# Mutating a minibinder against a Segatella nucleotidyltransferase domain-containing protein

Target sequence: MEKKQIIEAMHNRLHEIDPHAKAILFGSRARGTEHEGSDWDVLILLDKPKVTLQDYDKYSYPLRELGWDIDEIINPILFSKKEWEENHYTLFNHNINKEGIAIIKGVTKTTAQQLAYERTTRGRQPHNS

Starting minibinder: MTLLEKIKETMDSIEVNLIQQKDMHDIYMDEFEELIGKSEEELIELVKDFIETMETLAEKQEKLIEKLEKLVEELAQ

The predicted pose of the binder on its target:
């Protein structure tokens, strides 16, 4: 499977489980320095006060199972949004903010960046005729 | 919630903390290996950040253990 298809599969599985959960690809697959067999490191952010043991059964195991089904190693790491904010100063948090790729349906940084660029260069000019 | 249910919830929270410690350790070790042979200053910064991260998780674990001790004392009364 291609990188885009794998990202979309992760998005679809996570969205099926919880449409409010967010996922961010990080590590070598996000940096573009991966090799064949590199893990897919995925941060999952949950909209709740803290991560519980049941969250690993609900979110982590299904993504690991998806990896097994497509012959990839998916490595999910869970944080709640509150826990993530408490870690805002760490190098780990900084690296995800710097090089992380949001896992959403059909999106890449390039697609989001291209749409922002197109909107800016069209110059939403109220007086333009 | 019963005292036994609170004890189980606290023991589960201790397990979550262990998982988080392992995840952070593995992430920082991967970063450490990528920096070997490059910048000593960046390695020192990484290790200082690792120490702080692990100290924070260890402190949370100590508080969970103290809570568990108190719950066991309450159950024994």
């Amino acid at each position: 499977m291609e990188k885009k298809q794998i990202i979309e599969a992760m998005h679809n599985r996570l969205h099926e489980i919880d449409p409010h959960a967010k996922a961010i690809l990080f590590g070598s697959r996000a940096r573009g320095t991966e090799h064949e067999g590199s893990d897919w490191d995925v941060l999952i952010l949950l909209d709740k006060p803290k991560v519980t043991l049941q969250d690993y059964d609900k979110y982590s195991y299904p993504l690991r199972e998806l990896g097994w089904d497509i012959d990839e190693i998916i490595n999910p790491i869970l944080f709640s949004k509150k826990e993530w904010e408490e870690n805002h100063y760490t190098l780990f948090n900084h690296n995800i903010n710097k090089e992380g790729i949001a896992i959403i349906k059909g999106v890449t940084k390039t697609t989001a960046q291209q749409l922002a660029y197109e909107r800016t260069t069209r110059g939403r000019q109220p007086h333009n005729s | 919630m019963t005292l036994l249910e609170k004890i189980k919830e606290t023991m589960d929270s201790i397990e979550v903390n262990l998982i988080q410690q392992k995840d952070m350790h593995d992430i920082y070790m991967d970063e450490f290996e990528e920096l070997i042979g490059k910048s000593e200053e960046e390695l020192i910064e990484l290790v200082k950040d690792f120490i702080e991260t692990m100290e924070t998780l260890a402190e949370k674990q100590e508080k969970l253990i103290e809570k568990l001790e108190k719950l066991v004392e309450e159950l024994a009364q």

All structures and binding outcomes here are computational estimates; none has been measured.

## Helix 1 at the target's Ile77 and Leu53

Round 1. The binder's Asp23 touches target Ile77, and its Ile27 rests against target Phe26, Ile77 and Phe92. How does p.Asp23Trp + p.Ile27Val compare with the reference, the best design so far?

Prediction: Binding becomes less likely, by the model, so the starting design remains the reference. Trp23 still meets Ile77, but Val27 reaches only Phe26. The shorter side chain may underfill this hydrophobic patch, though the two mutations cannot be judged separately.

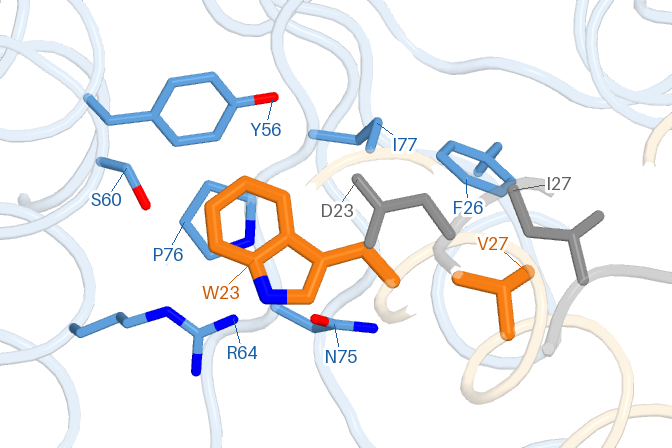
The p.Asp23Trp + p.Ile27Val sites near target Phe26 and Ile77, with old side chains gray, new ones orange and target residues blue. Dashes in these pictures mark polar contacts in a single prediction; some don't hold up in repeat predictions, and the text doesn't count them.

Round 2. Binder Asp12 lies against target Leu53. What follows from p.Asp12Trp?

Prediction: Predicted affinity decreases sharply. The binder shifts, Trp12 meets target Asn95 instead, and binder Asp49 loses its contact with target Thr90 and its hydrogen bond to the target's Leu91 backbone. The bulky indole probably does not fit the original arrangement.

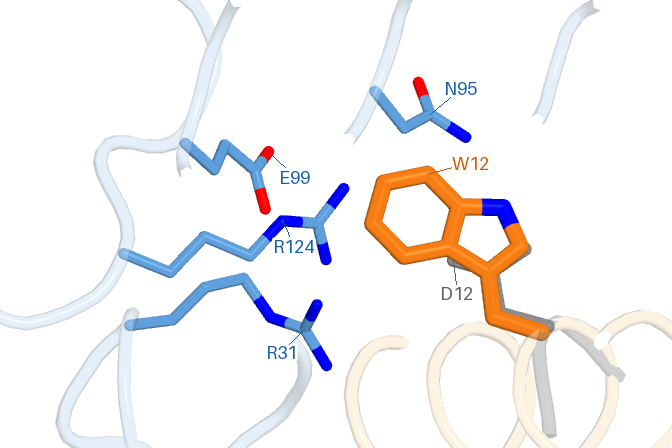
The p.Asp12Trp site near target Arg31 and Asn95, with the old binder laid onto the new pose.

Round 3. Binder Glu15 also touches target Leu53. Does reversing its charge with p.Glu15Lys matter?

Prediction: The modelled affinity holds steady, and a tie leaves the reference in place. Lys15 keeps the contact. Leucine offers no charge to pair with, which may explain why either sign serves.

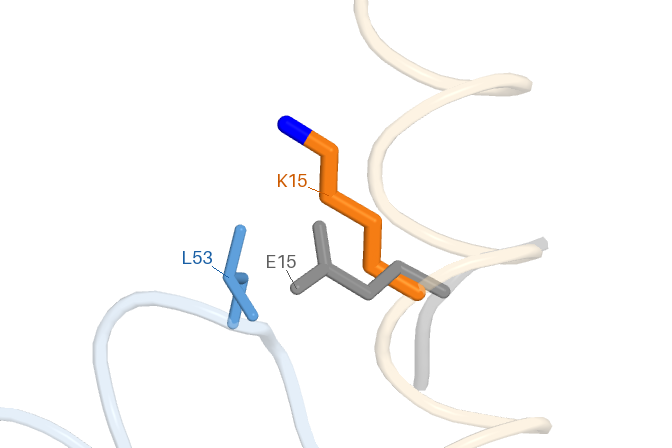
The p.Glu15Lys site beside target Leu53.

## Around the target's Leu91 and Arg31

Round 4. Binder Tyr28 leans on target Phe92, while Asp49, in helix 2, touches target Thr90 and Leu91 and hydrogen-bonds to the latter's backbone. What does p.Tyr28Val + p.Asp49Lys do?

Prediction: The design is about as likely to bind, by the model. Val28 has no stable contact, and Lys49 only touches Leu91. New contacts may compensate: binder Gln20 hydrogen-bonds to the target's Leu78 backbone and touches its Phe79, and binder Lys60 forms a salt bridge with target Glu83.

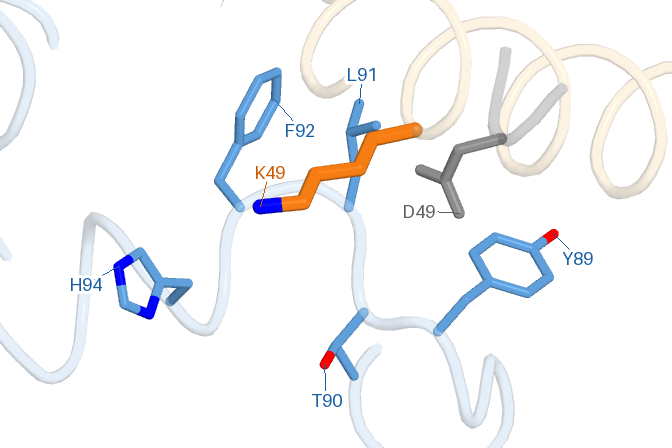
The p.Asp49Lys site near target Thr90, Leu91 and Phe92.

Round 5. Binder Glu45 only grazes target Leu91. What is the effect of p.Glu45Leu?

Prediction: There is no real change in predicted affinity. Leu45 finds no steady partner, so its added hydrophobicity apparently goes unused.

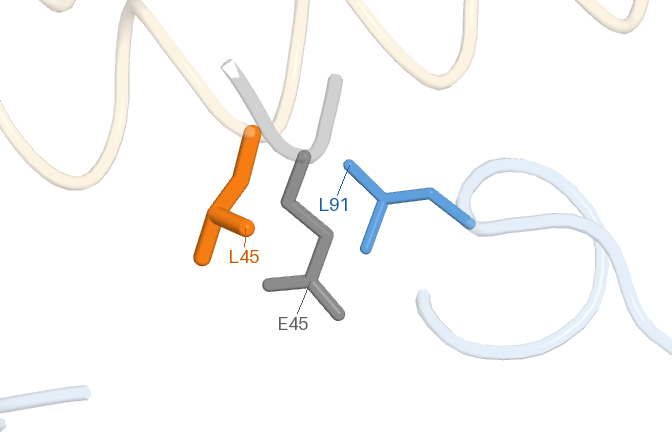
The p.Glu45Leu site near target Leu91.

Round 6. Binder Glu15 touches target Leu53, and binder Glu31 forms a salt bridge with target Arg31. How does p.Glu15Asp + p.Glu31Gln fare?

Prediction: The model finds binding about equally likely. Asp15 still reaches Leu53, and Gln31 trades the salt bridge for a hydrogen bond to target Asn95. One polar interaction may stand in for the other.

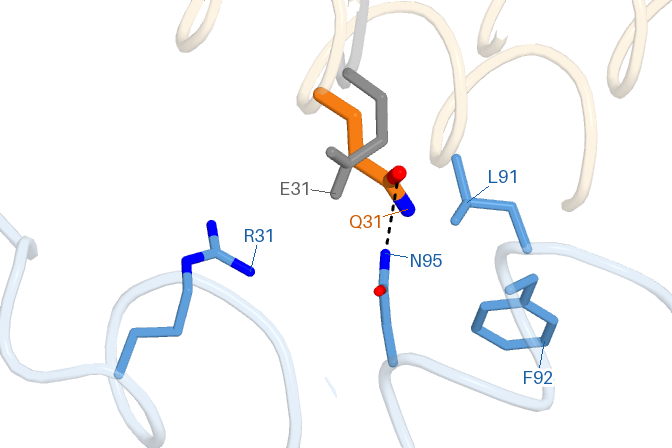
The p.Glu31Gln site near target Arg31 and Asn95.

## Near the target's Tyr56, Lys50 and Tyr89

Round 7. Binder Ile19 sits against target Tyr56. What happens with p.Ile19Arg?

Prediction: Expected affinity stays level. Arg19 keeps the contact, plausibly because arginine's long chain and flat guanidinium group can lie along an aromatic ring. Binder Gln20 again engages target Leu78 and Phe79.

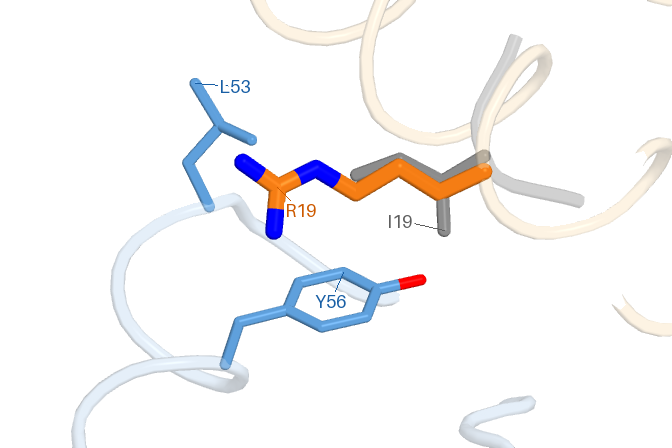
The p.Ile19Arg site beside target Leu53 and Tyr56.

Round 8. Binder Ser13 brushes target Lys50, and binder Glu52 just reaches target Tyr89. What comes of p.Ser13Thr + p.Glu52Lys?

Prediction: The pair leaves the computed chance of binding much as it was. Thr13 remains marginal, while Lys52 settles against Tyr89. That extra contact seems to add little.

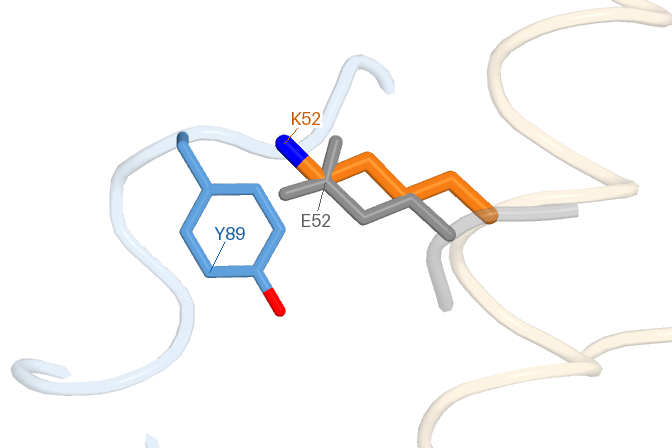
The p.Glu52Lys site beside target Tyr89.

Round 9. Binder Asp12 and Ile19 touch target Leu53 and Tyr56, respectively. Where does p.Asp12Gly + p.Ile19Leu lead?

Prediction: Predicted affinity decreases. Leu19 still meets Tyr56, but Gly12 scarcely reaches Leu53. The decline comes despite the Gln20 contacts and a new salt bridge between binder Glu9 and target Lys50. Glycine has no side chain and tends to destabilize helices, making it a plausible cause, but neither mutation is tested alone.

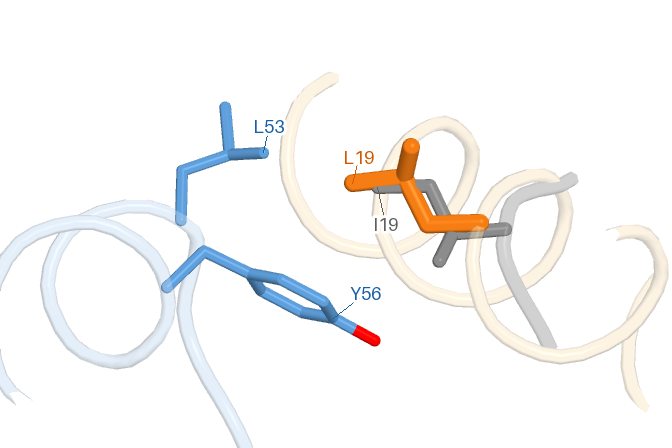
The p.Ile19Leu site beside target Leu53 and Tyr56.

## The margins of helix 2 and the Arg31 contact

Round 10. Binder Leu46 makes glancing contact with target Leu91. How does the design respond to p.Leu46Asn?

Prediction: It is more likely to bind, by the model, and becomes the reference. Asn46 has no steady target contact. Elsewhere, binder Glu9 pairs with target Lys50, and Gln20 engages target Leu78 and Phe79. The benefit is presumably indirect, and these contacts do not fully explain it, since they also appear in round 9.

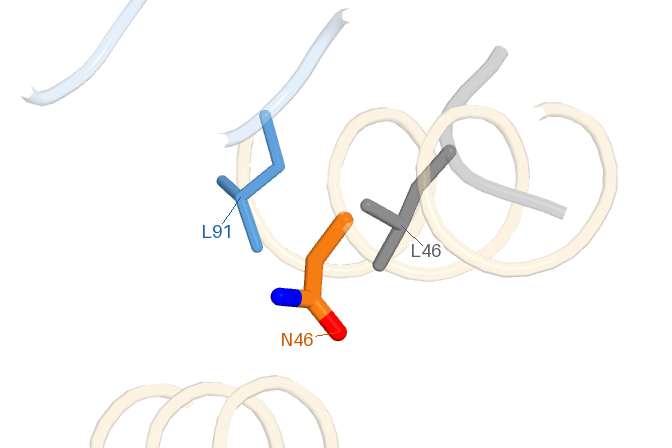
The p.Leu46Asn site near target Leu91.

Round 11. Binder Met54 has no lasting contact with the target. With Asn46 now in place, what does p.Met54Gln change?

Prediction: Modelled affinity is essentially unchanged. Gln54 also stays clear of the target, which probably explains the tolerance.

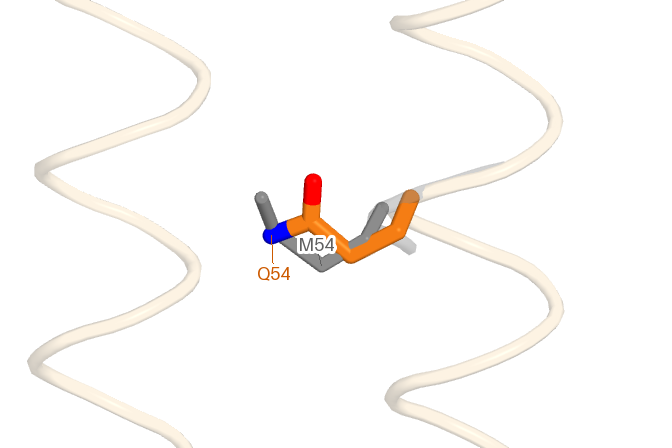
The p.Met54Gln site, with no target residue close enough to draw.

Round 12. Binder Glu31 pairs with target Arg31. What is the result of p.Glu31Ile?

Prediction: The model makes binding less likely. Ile31 finds no stable partner, binder Asp30 sits near the like-charged target Asp41, and binder Gln20 loses its contacts, as does binder Thr56 with target Asn87. Unlike the glutamine of round 6, isoleucine has no side-chain hydrogen bond to offer, suggesting that this site needs a polar group.

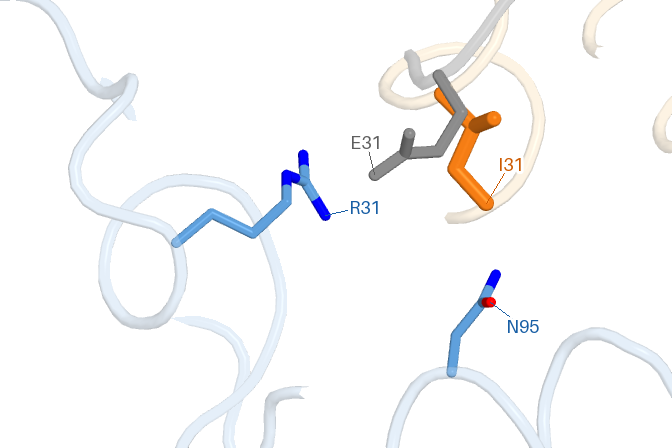
The p.Glu31Ile site near target Arg31 and Asn95.

Round 13. Neither Leu43 nor Leu75 of the binder steadily touches the target. How does trimming them with p.Leu43Ala + p.Leu75Ala turn out?

Prediction: Predicted affinity stays about the same. Both alanines remain off the interface, though binder Thr56 loses touch with target Tyr89. Alanine suits helices, which may help the binder tolerate the lost bulk.

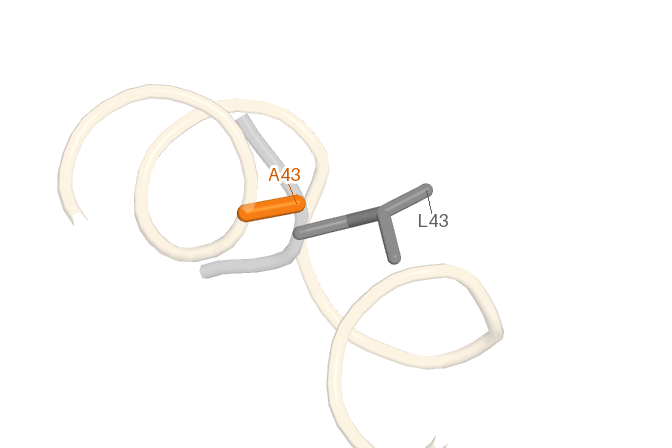
The p.Leu43Ala site, with no target residue close enough to draw.

## The target's hydrophobic surfaces

Round 14. Binder Ile27 nestles against target Phe26, Ile77 and Phe92. What does p.Ile27Glu bring?

Prediction: Expected affinity decreases, and the binder adopts a different pose. Glu27 forms a salt bridge with target Arg64 and touches target Asn75, but lies close to the target's negatively charged Asp39. A carboxylate probably cannot replace a hydrocarbon side chain on the original nonpolar patch.

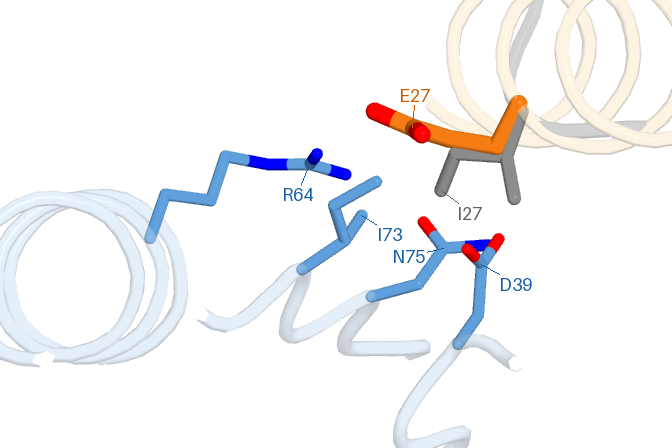
The p.Ile27Glu site near target Asp39, Arg64 and Asn75, with the old binder laid onto the new pose.

Round 15. Binder Glu15 rests on target Leu53. How does p.Glu15Leu compare?

Prediction: This variant is less likely to bind, by the model. Leu15 keeps the contact, but binder Gln20 lets go of target Leu78 and Phe79, and binder Thr56 of target Asn87. Since lysine and aspartate are tolerated earlier, this position may prefer a polar residue, though its own contact does not explain the decline.

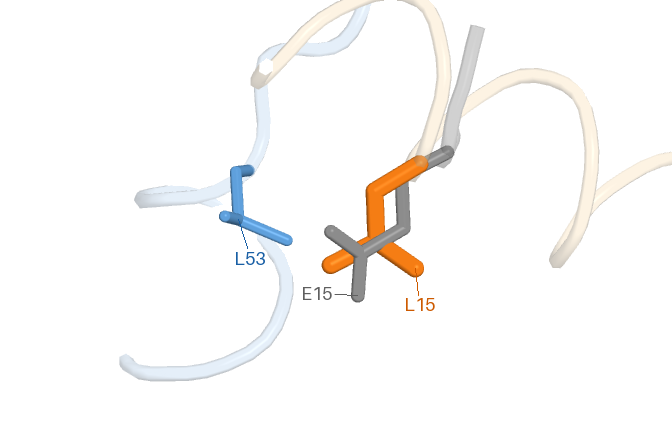
The p.Glu15Leu site beside target Leu53.

Round 16. Binder Phe32 has no steady target contact, while Asp49 touches target Thr90 and Leu91. What follows from p.Phe32Tyr + p.Asp49Glu?

Prediction: Predicted affinity increases, and both mutations join Asn46 in the reference. The pose shifts: Tyr32 stays off the target, Glu49 meets Leu91 and Phe92, and binder Glu52 lies against Thr90 and Leu91, hydrogen-bonding to the Leu91 backbone. Binder Glu34 loses its salt bridge with target Arg31, and binder Thr56 leaves target Asn87 and Tyr89. Glutamate's extra length may seat helix 2 better, but the credit belongs to the pair.

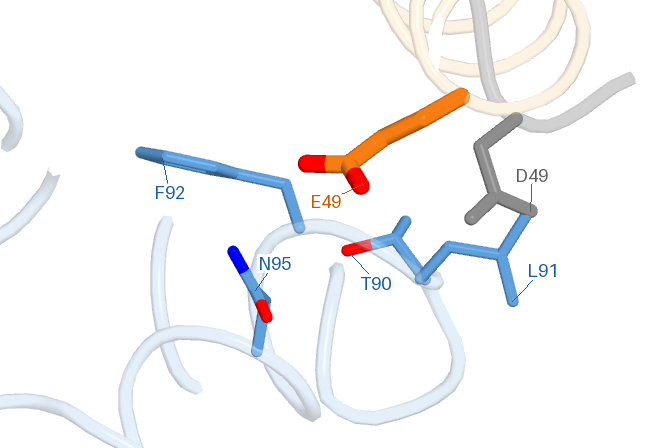
The p.Asp49Glu site near target Thr90, Leu91 and Phe92.

Round 17. Binder Met24 lies against target Phe79 and Phe92. What is the effect of p.Met24Gln?

Prediction: Binding becomes far less likely, by the model, and the mutation is dropped. The binder shifts, and Gln24 hydrogen-bonds to target Asn75 and touches target Ile77. Binder Asp12 loses target Leu53, and binder Gln20 loses Phe79. Glutamine is close to methionine in size, so its polar amide is the likely mismatch with the two aromatic rings.

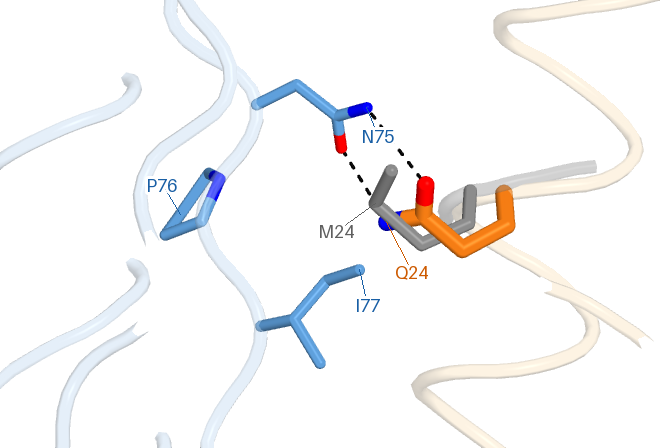
The p.Met24Gln site near target Asn75 and Ile77, with the old binder laid onto the new pose.

## The interface as a whole

The best design comes from round 16 and carries p.Phe32Tyr + p.Leu46Asn + p.Asp49Glu. By the model, it is far more likely to bind than the starting design, and its interface is predicted with confidence.

Final sequence: MTLLEKIKETMDSIEVNLIQQKDMHDIYMDEYEELIGKSEEELIENVKEFIETMETLAEKQEKLIEKLEKLVEELAQ

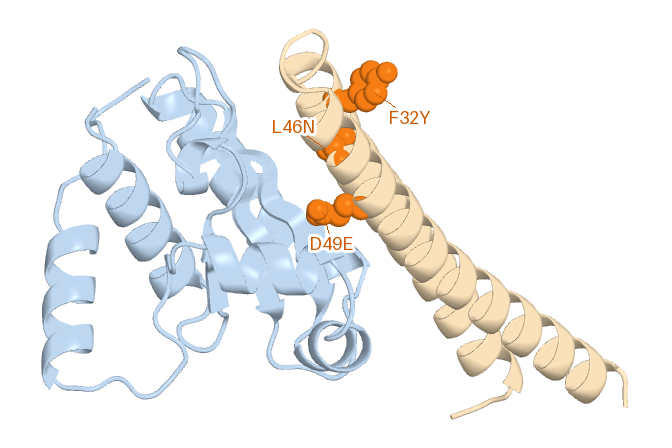
The final complex, with the target pale blue, the binder pale orange and side chains that differ from the start as orange spheres.

The predictions favor a hydrophobic center on helix 1: Met24 against target Phe79 and Phe92, and Ile27 against target Phe26 and Ile77. Binder Val16, never varied, covers target Val51, Thr52 and Leu53, while position 19 accepts isoleucine or arginine against target Tyr56.

Around this center they favor polar side chains. The binder keeps Asp12 and a charged residue at 15 beside target Leu53, and Glu31 facing target Arg31, where glutamine also appears tolerable. Binder Glu9 and Ser13 engage target Lys50, and Gln20 hydrogen-bonds to the target's Leu78 backbone. On helix 2, the favored arrangement has Asn46 off the interface, Glu49 and Glu52 along the target's Thr90 to Phe92 stretch, Leu57 on target Phe79, and Lys60 paired with target Glu83.

Above all, the predictions argue against glutamine at binder position 24 and tryptophan at 12. They also disfavor glutamate at 27, isoleucine at 31 and leucine at 15, and cast doubt on valine at 27 and glycine at 12, each tried only in a pair. In these models, adding hydrophobic residues at the rim brings no benefit, and new polar contacts do not make up for losing the nonpolar center.